User: Which surface does this minibinder cover on its target, a pyridoxamine 5'-phosphate oxidase N-terminal domain-containing protein?

Target: MAKWEQFSAEAPELAEAVKARFTATKHHVMATLRADGSPRVSGTEVDFFGPDLIMGSMWQARKALDLRRDGRVAIHANPGDGTMAGGDGKISGVAVEVVDKEELAAFVDDRHPPEPFHLFRIDLREAVLTSVDHERNLMIVELWRPGRPVQRTERT

Starting binder: LKKPDEYDSAEEAFRAVAEAAVDVAKEEGLSDTELENEFQRKWGQFMNEVPAALAAGGTGKFLNPEELHLFQEMLDDDWQIEAYLRDLFNR

Folding the sequences together gives this model.
Amino acid sequence: MAKWEQFSAEAPELAEAVKARFTATKHHVMATLRADGSPRVSGTEVDFFGPDLIMGSMWQARKALDLRRDGRVAIHANPGDGTMAGGDGKISGVAVEVVDKEELAAFVDDRHPPEPFHLFRIDLREAVLTSVDHERNLMIVELWRPGRPVQRTERT
Amino acid sequence: LKKPDEYDSAEEAFRAVAEAAVDVAKEEGLSDTELENEFQRKWGQFMNEVPAALAAGGTGKFLNPEELHLFQEMLDDDWQIEAYLRDLFNR
């Protein structure tokens, strides 16, 4: 499992920039797969808990049932007003549901609902930040994959 | 709250659970986050009773797919459920 801690260790500046996008607002856009393979988009919250990126869901929500069946997931940080201030960040990976009751109890506090709920840890496969350098009139794309150096591309 | 099979529609069931959470929030002075947690707790408890209701011969009318689609939309979108609860609280 490629946890957020690994991303932070391998690409600290990019991980901080992507985390800033996911903490700038409360809600983000998540893509999951329906039973027939067609896409679903939904609003979701993410949290940084210990070494992990986690995502919670209300019990029996379709997005959570999608992820139980097929954990492939992508989450785009809320793009806000479209100005790309601080960039547009996104991740993709595999959601792994936490079902052990002791592990679930570790997440319960004043900010987290009591059971029942769905909780997923994200096994990260890619993280992307797209940003604009206004002085050079360039678009910058940065890509991280576990165990690989950050790939940086500049476009006009 | 009624048992799941005692509701005639998904709308009726979903609203009843939401109103019960709002009632607690008003009585106890809950924050927006605490209201959302209370709703999630009540909804989870309600949904955990569904298998037993179906096994006891319930028809599952409140799971009508056409009605349920709207409420599943709100469960899938944290924006929508928060807006719904806030609106209900302010009535």

Advisor: The site is mostly loops, including target Lys26 and His27, Met58 to Ala61, and His112 to Phe117. Strand residues around target Gly43 and helical ones such as Arg62 and Lys63 also contribute. All structures and binding effects here are computed from a model of the interface, not measured.

User: Call the best design at each point the parent. How is target engagement affected by changing asparagine 37 to tyrosine and proline 51 to glutamate, in binder helix 2? The start has no reliable pose to show their contacts.

Advisor: Predicted engagement is stronger, and this mutant becomes the parent. Binder Tyr37 rests against target Pro114, and binder Glu51 hydrogen-bonds to target Gln60. An aromatic ring suits a proline surface, though either change could be responsible.

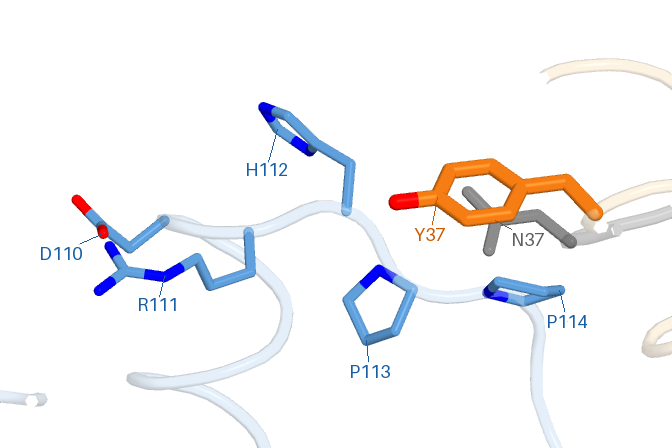
Asparagine 37 to tyrosine, old side chain gray and new orange, with target Asp110 to Pro114 in blue. Throughout, dashed lines are the polar contacts of just the one model drawn; only those that persist from model to model count as bonds in the text.

User: What is the effect of asparagine 48 to leucine in helix 2 with histidine 69 to glutamate in helix 3? The asparagine grazes target Trp59, and the histidine lies against target Arg62.

Advisor: Positive, by prediction, so both stay. Binder Leu48 meets target Pro116, and binder Glu69 adds a salt bridge to target Arg62, although binder Glu51 loses its hydrogen bond. Nonpolar contact and charge pairing may both help.

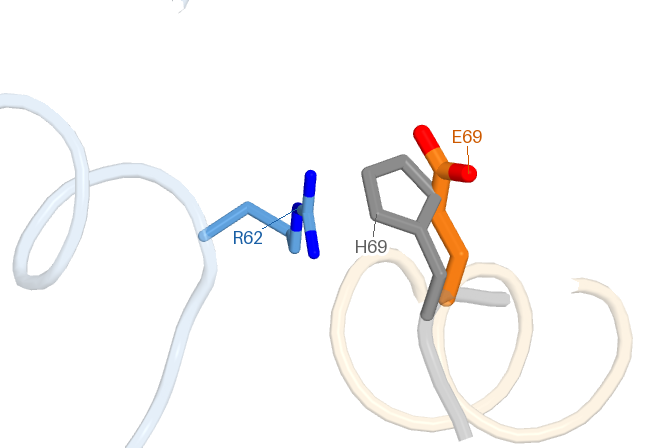
Histidine 69 to glutamate, with target Arg62.

User: Estimate whether threonine 33 to aspartate improves, impairs or maintains binding. This helix 2 threonine has no lasting target contact.

Advisor: It is expected to improve binding, and is kept. Binder Asp33 forms a salt bridge with target Lys26, plausibly putting an idle position to work. Binder Tyr37 also gains contacts with target Arg111 and Pro113, while binder Asp76 lets go of target Arg62.

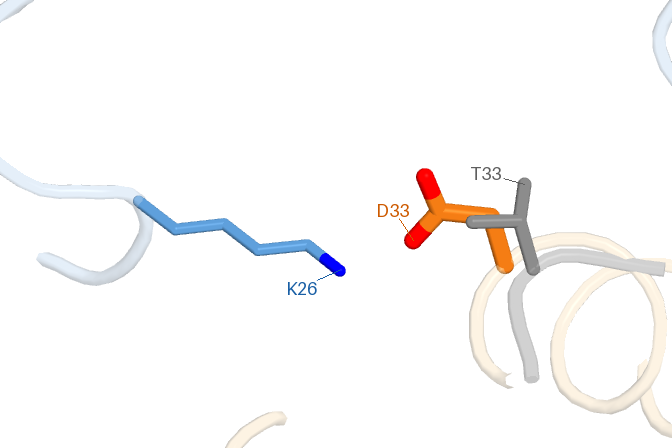
Threonine 33 to aspartate, with target Lys26.

User: What happens with glutamate 73 to lysine in helix 3 and glutamate 82 to leucine in helix 4? The first pairs with target Arg40 and touches Arg62. The second pairs with target Lys26 and hydrogen-bonds to His27, near Glu45.

Advisor: Predicted binding deteriorates, so the parent stands. Binder Lys73 still touches target Arg62 but sits near the like-charged Arg34, and binder Leu82 finds no steady partner. Giving up the salt bridges is the likely cost.

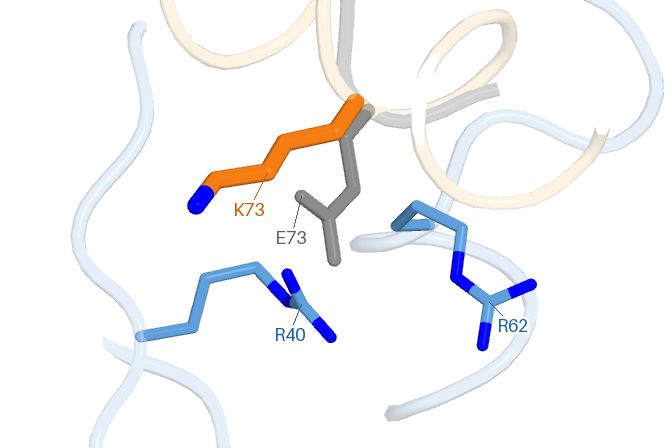
Glutamate 73 to lysine, with target Arg40 and Arg62.

User: Does the mutant with leucine 75 to glycine and aspartate 78 to serine outperform the parent? The helix 3 leucine contacts target Met58 and Ala61. The helix 4 aspartate touches target Gly43 and pairs with Lys63, close to Glu45.

Advisor: Yes, it is predicted to, and both carry forward. Binder Gly75 hardly reaches the target, but binder Ser78 hydrogen-bonds to target His27 and the backbone of Gly43 and Thr44. A small neutral hydroxyl may suit this spot beside an acid, though the two changes cannot be separated.

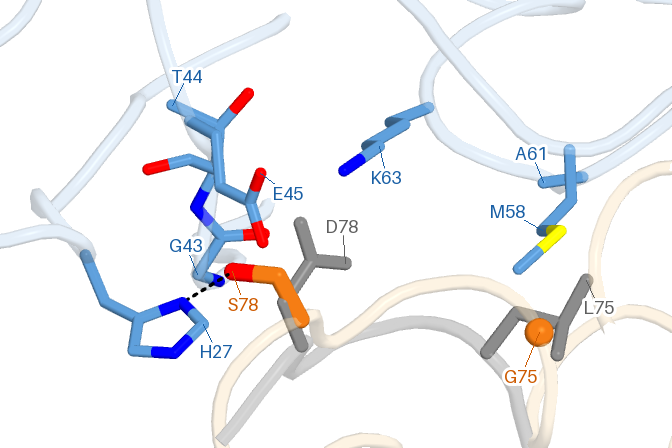
Aspartate 78 to serine and leucine 75 to glycine, with target His27, Gly43 to Glu45, Met58, Ala61 and Lys63.

User: Describe how the leucine 48 to phenylalanine mutant binds. The leucine sits against target Pro116.

Advisor: It is modelled to bind more weakly than the parent and is dropped. The ring still meets target Pro116, but binder Trp43 no longer packs against target Trp59, suggesting that extra bulk disturbs the neighbours.

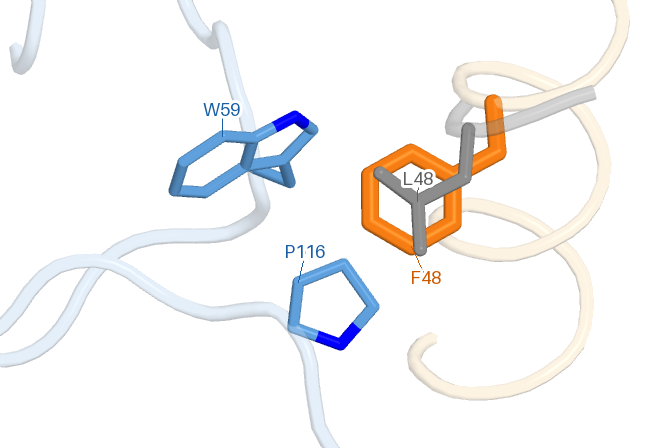
Leucine 48 to phenylalanine, with target Trp59 and Pro116.

User: Predict the consequence of tyrosine 37 to lysine with tryptophan 43 to alanine, both in helix 2. The tyrosine touches target Arg111 and His112. The tryptophan touches target Met58 and hydrogen-bonds to the Trp59 backbone.

Advisor: Much weaker engagement is expected, and neither is kept. No dependable pose emerges, so there are no new contacts to read. Losing either aromatic side chain could be the cause.

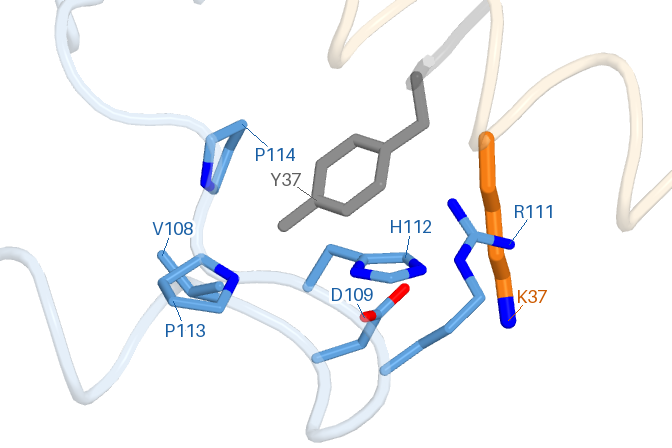
Tyrosine 37 to lysine, laid onto the parent's pose, with target Arg111 to Pro114.

User: Briefly, what is the effect of glutamate 82 to aspartate? The glutamate now touches and hydrogen-bonds to target His27, near Glu45.

Advisor: Positive in the prediction, making a new parent. Binder Asp82 keeps those contacts and adds a salt bridge to target Lys26. Elsewhere, binder Gln40 regains target Pro114 and binder Glu73 regains target Arg40. Glutamate can also reach that lysine, so the benefit may lie in how the whole interface settles.

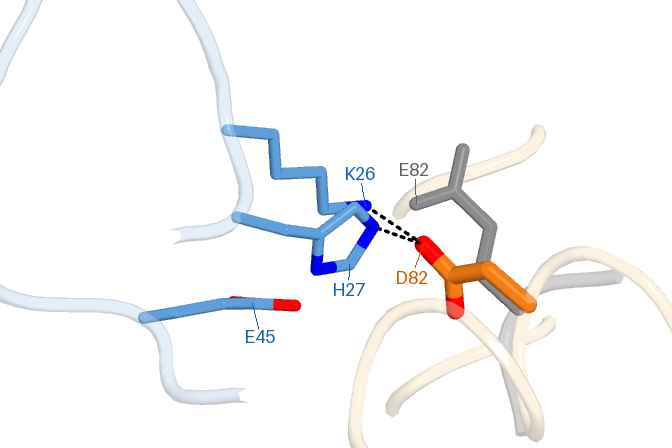
Glutamate 82 to aspartate, with target Lys26, His27 and Glu45.

User: Do tyrosine 37 to lysine, glutamine 72 to arginine and tryptophan 79 to glutamate together improve, impair or maintain binding? The tyrosine bonds to the target Arg111 backbone and covers His112 to Pro114. The helix 3 glutamine bonds to the target Gln60 backbone and touches Arg62. The helix 4 tryptophan covers target His27 to Val29.

Advisor: They greatly impair predicted binding and are discarded. Binder Arg72 preserves the glutamine's contacts, but binder Lys37 only skims its loop and binder Glu79 touches just target His27. Lost aromatic packing is a plausible explanation.

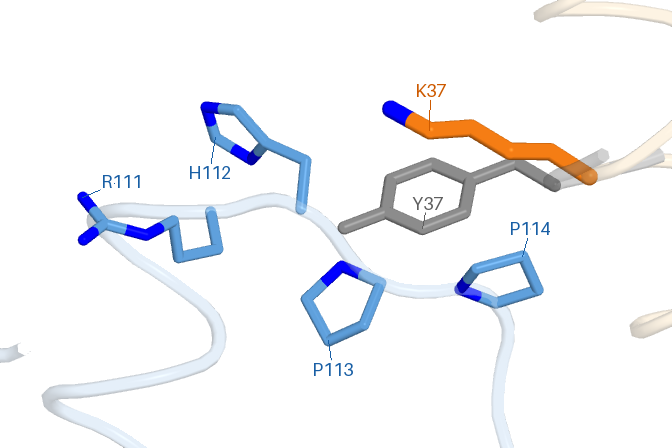
Tyrosine 37 to lysine, with target Arg111 to Pro114.

User: What happens with tryptophan 43 to alanine, glycine 75 to leucine and aspartate 82 to glutamate? The tryptophan contacts target Met58 and the Trp59 backbone, the glycine brushes target Met58 and Ala61, and the aspartate holds target Lys26 and His27.

Advisor: Computed binding improves, and all three are adopted. Binder Ala43 makes no steady contact, binder Leu75 again packs against target Met58 and Ala61, and binder Glu82 keeps the aspartate's partners. Restored leucine packing may help, but no change is isolated. The tryptophan appears dispensable here.

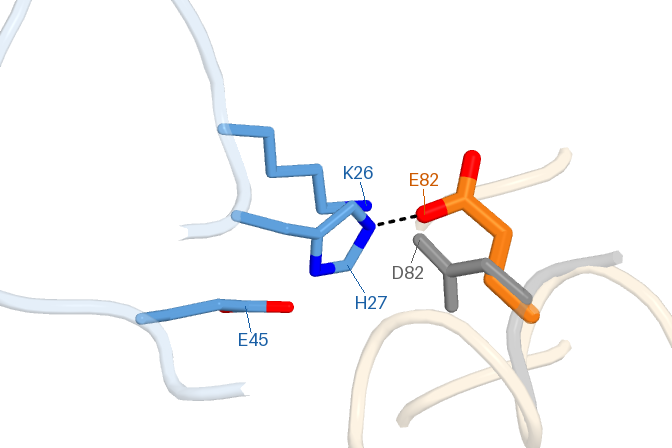
Aspartate 82 to glutamate, with target Lys26, His27 and Glu45.

User: Is it fair to say that glutamate 36 to lysine with glutamine 40 to methionine, in helix 2, outperforms the parent? The glutamate pairs with target Lys26, near Glu45. The glutamine touches target Met58 and Pro114, hydrogen-bonding to the proline's backbone.

Advisor: No, it is predicted to fall far short, and the parent stays. Binder Lys36 pairs with target Glu45 instead, while binder Met40 keeps the packing without the hydrogen bond. The new salt bridge apparently cannot offset the losses.

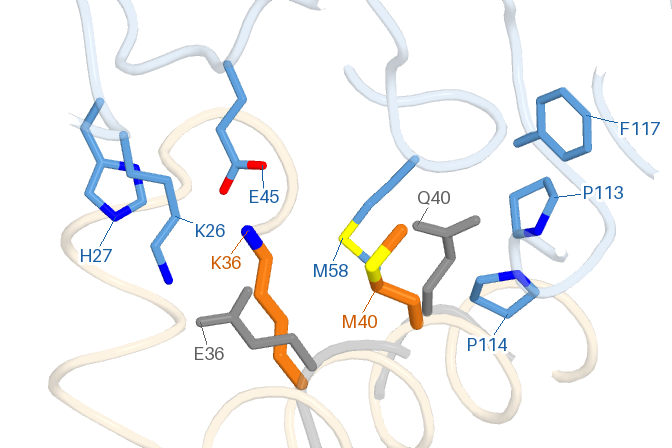
Glutamine 40 to methionine and glutamate 36 to lysine, with target Lys26, Glu45, Met58 and Pro114.

User: How does glycine 44 to isoleucine with glutamate 82 to threonine compare with the parent? The helix 2 glycine scarcely meets target Trp59 and Pro116, and the glutamate holds target Lys26 and His27.

Advisor: Modelled binding is far weaker, so neither stays. Binder Ile44 presses against target Pro114 to Pro116, and binder Gln40 loses its backbone bond there, which may reflect crowding. Binder Thr82 retains target His27 but has no charge for a salt bridge.

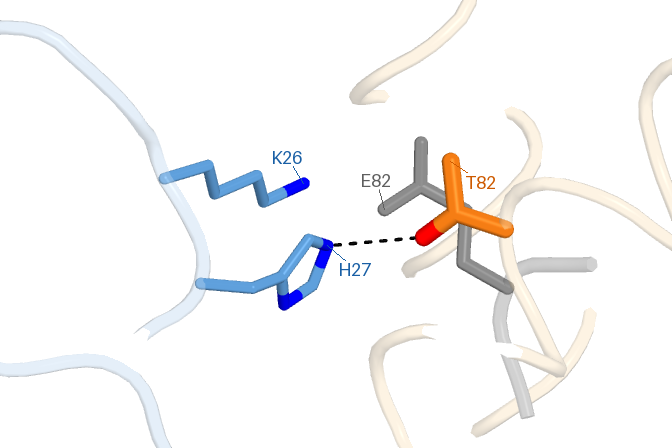
Glutamate 82 to threonine, with target Lys26 and His27.

User: Predict engagement for leucine 48 to phenylalanine with aspartate 76 to tyrosine. The leucine touches target Pro116. The helix 3 aspartate pairs with target Arg40 and hydrogen-bonds to the Arg62 and Lys63 backbone.

Advisor: Far weaker engagement is predicted, and the mutant is set aside. It has no trustworthy pose. Phenylalanine alone costs less in an earlier parent, hinting that a bulky ring cannot replace the aspartate's polar network.

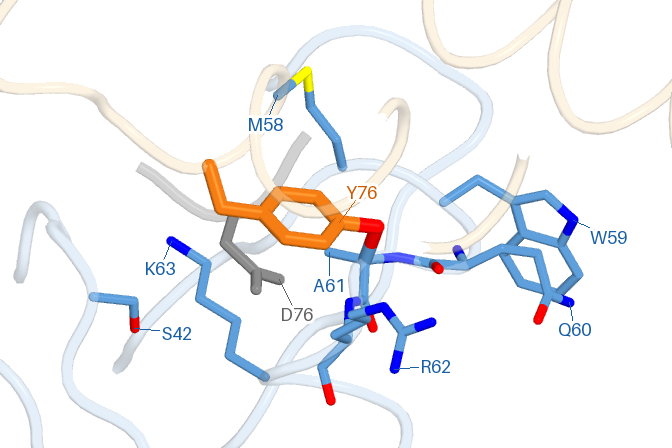
Aspartate 76 to tyrosine, with target Ser42 and Met58 to Lys63.

User: In short, what is the effect of tyrosine 37 to arginine with serine 78 to glycine? The tyrosine lies along target Arg111 to Pro114, and the serine bonds to target His27, Gly43 and Thr44.

Advisor: Strongly negative, as computed, so the parent remains. Binder Arg37 turns to target Asp110, bonding to its backbone, and binder Gly78 merely grazes target His27. Both the lost ring packing and the lost hydrogen bonds could matter.

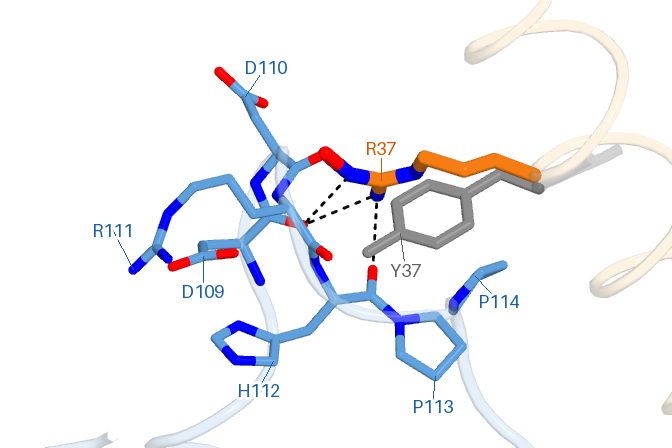
Tyrosine 37 to arginine, with target Asp109 to Pro114.

User: Estimate the effect of glutamate 36 to arginine with isoleucine 81 to tryptophan. The glutamate pairs with target Lys26, and the helix 4 isoleucine rests on target Met58.

Advisor: They are expected to impair binding severely and are not kept. Binder Arg36 pairs with target Glu45 but faces the positive Lys26, while binder Trp81 still touches target Met58. Repulsion, added bulk or both may be responsible.

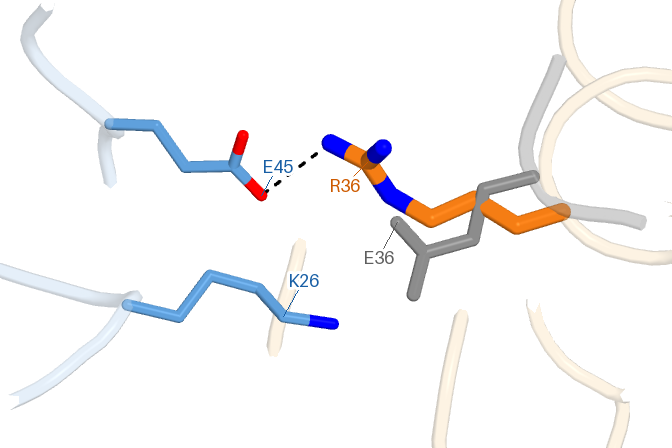
Glutamate 36 to arginine, with target Lys26 and Glu45.

User: What happens with glutamine 40 to tryptophan and tryptophan 79 to threonine? The glutamine contacts target Met58 and bonds to the Pro114 backbone. The parent's tryptophan touches target His27.

Advisor: Predicted binding deteriorates sharply, leaving the parent in place. Binder Trp40 spreads over target Gly56 to Met58, Pro113 and Phe117, and binder Thr79 still meets target His27. Broader contact may not replace the hydrogen bond, though the contacts do not fully explain so large a drop.

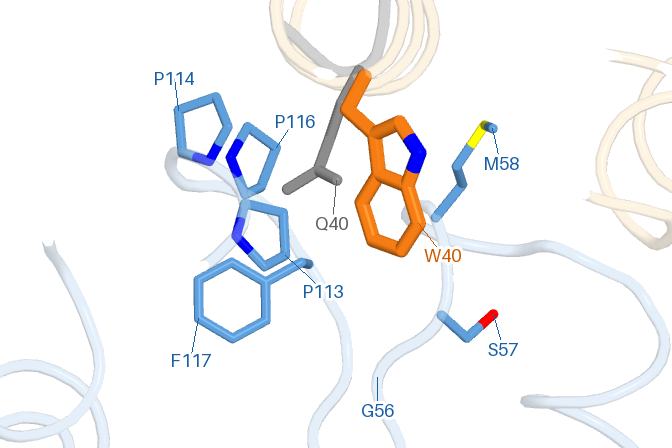
Glutamine 40 to tryptophan, with target Gly56 to Met58, Pro113, Pro114 and Phe117.

User: Does tyrosine 37 to lysine alone outperform the parent? The tyrosine bonds to the target Arg111 backbone and covers His112 to Pro114.

Advisor: No, its predicted binding is far weaker, so tyrosine stays. Binder Lys37 has no stable target contact, and binder Gln40 loses target Pro114. This isolated change suggests that the ring anchors helix 2 to the loop as a flexible, charged chain cannot.

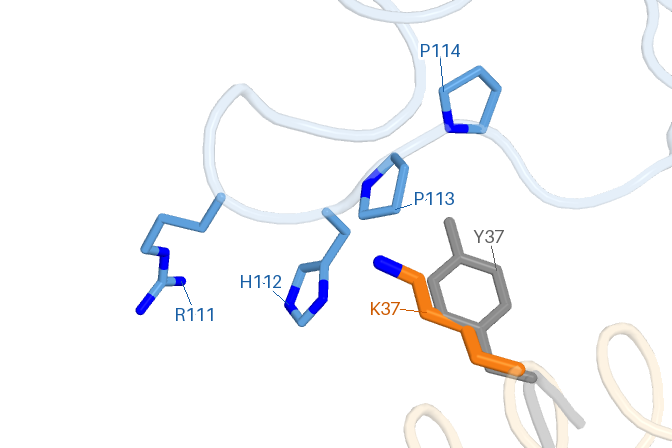
Tyrosine 37 to lysine, with target Arg111, His112, Pro113 and Pro114.

User: Which design is best overall?

Advisor: The current parent, which has a confident modelled interface and is predicted to bind far better than the start. It differs by carrying Asp33, Tyr37, Ala43, Leu48, Glu51, Glu69 and Ser78.

Final binder: LKKPDEYDSAEEAFRAVAEAAVDVAKEEGLSDDELEYEFQRKAGQFMLEVEAALAAGGTGKFLNPEELELFQEMLDDSWQIEAYLRDLFNR

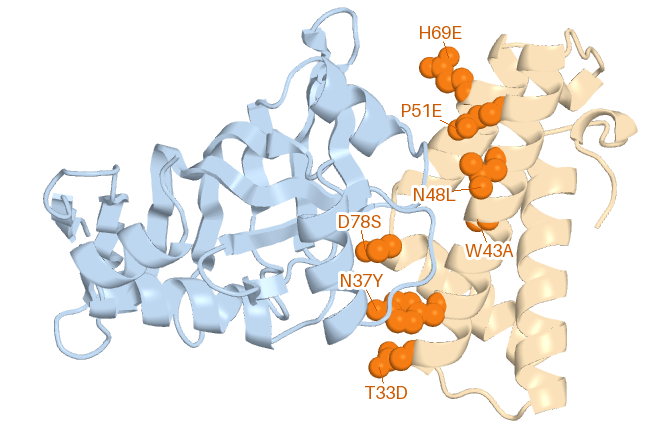
The final complex, target pale blue and binder pale orange, with side chains that differ from the start as orange spheres.

User: What does this target want from a binder?

Advisor: The predictions most clearly favor tyrosine at binder position 37, against target Arg111 to Pro114. Single changes also support binder Leu48 over phenylalanine at target Pro116, and binder Asp33 beside target Lys26.

The rest leans on combined changes and modelled contacts. These favor binder acids at 36 and 82 for target Lys26, at 73 and 76 for target Arg40, and binder Gln40 and Ser78 for hydrogen bonds to the target backbone. Nonpolar binder Leu75 and Ile81 cover target Met58.

The predictions disfavor lysine or arginine at binder positions 36 and 37, removal of those acids, and added bulk at 40, 44, 48, 76 or 81, even where a larger side chain touches more of the target.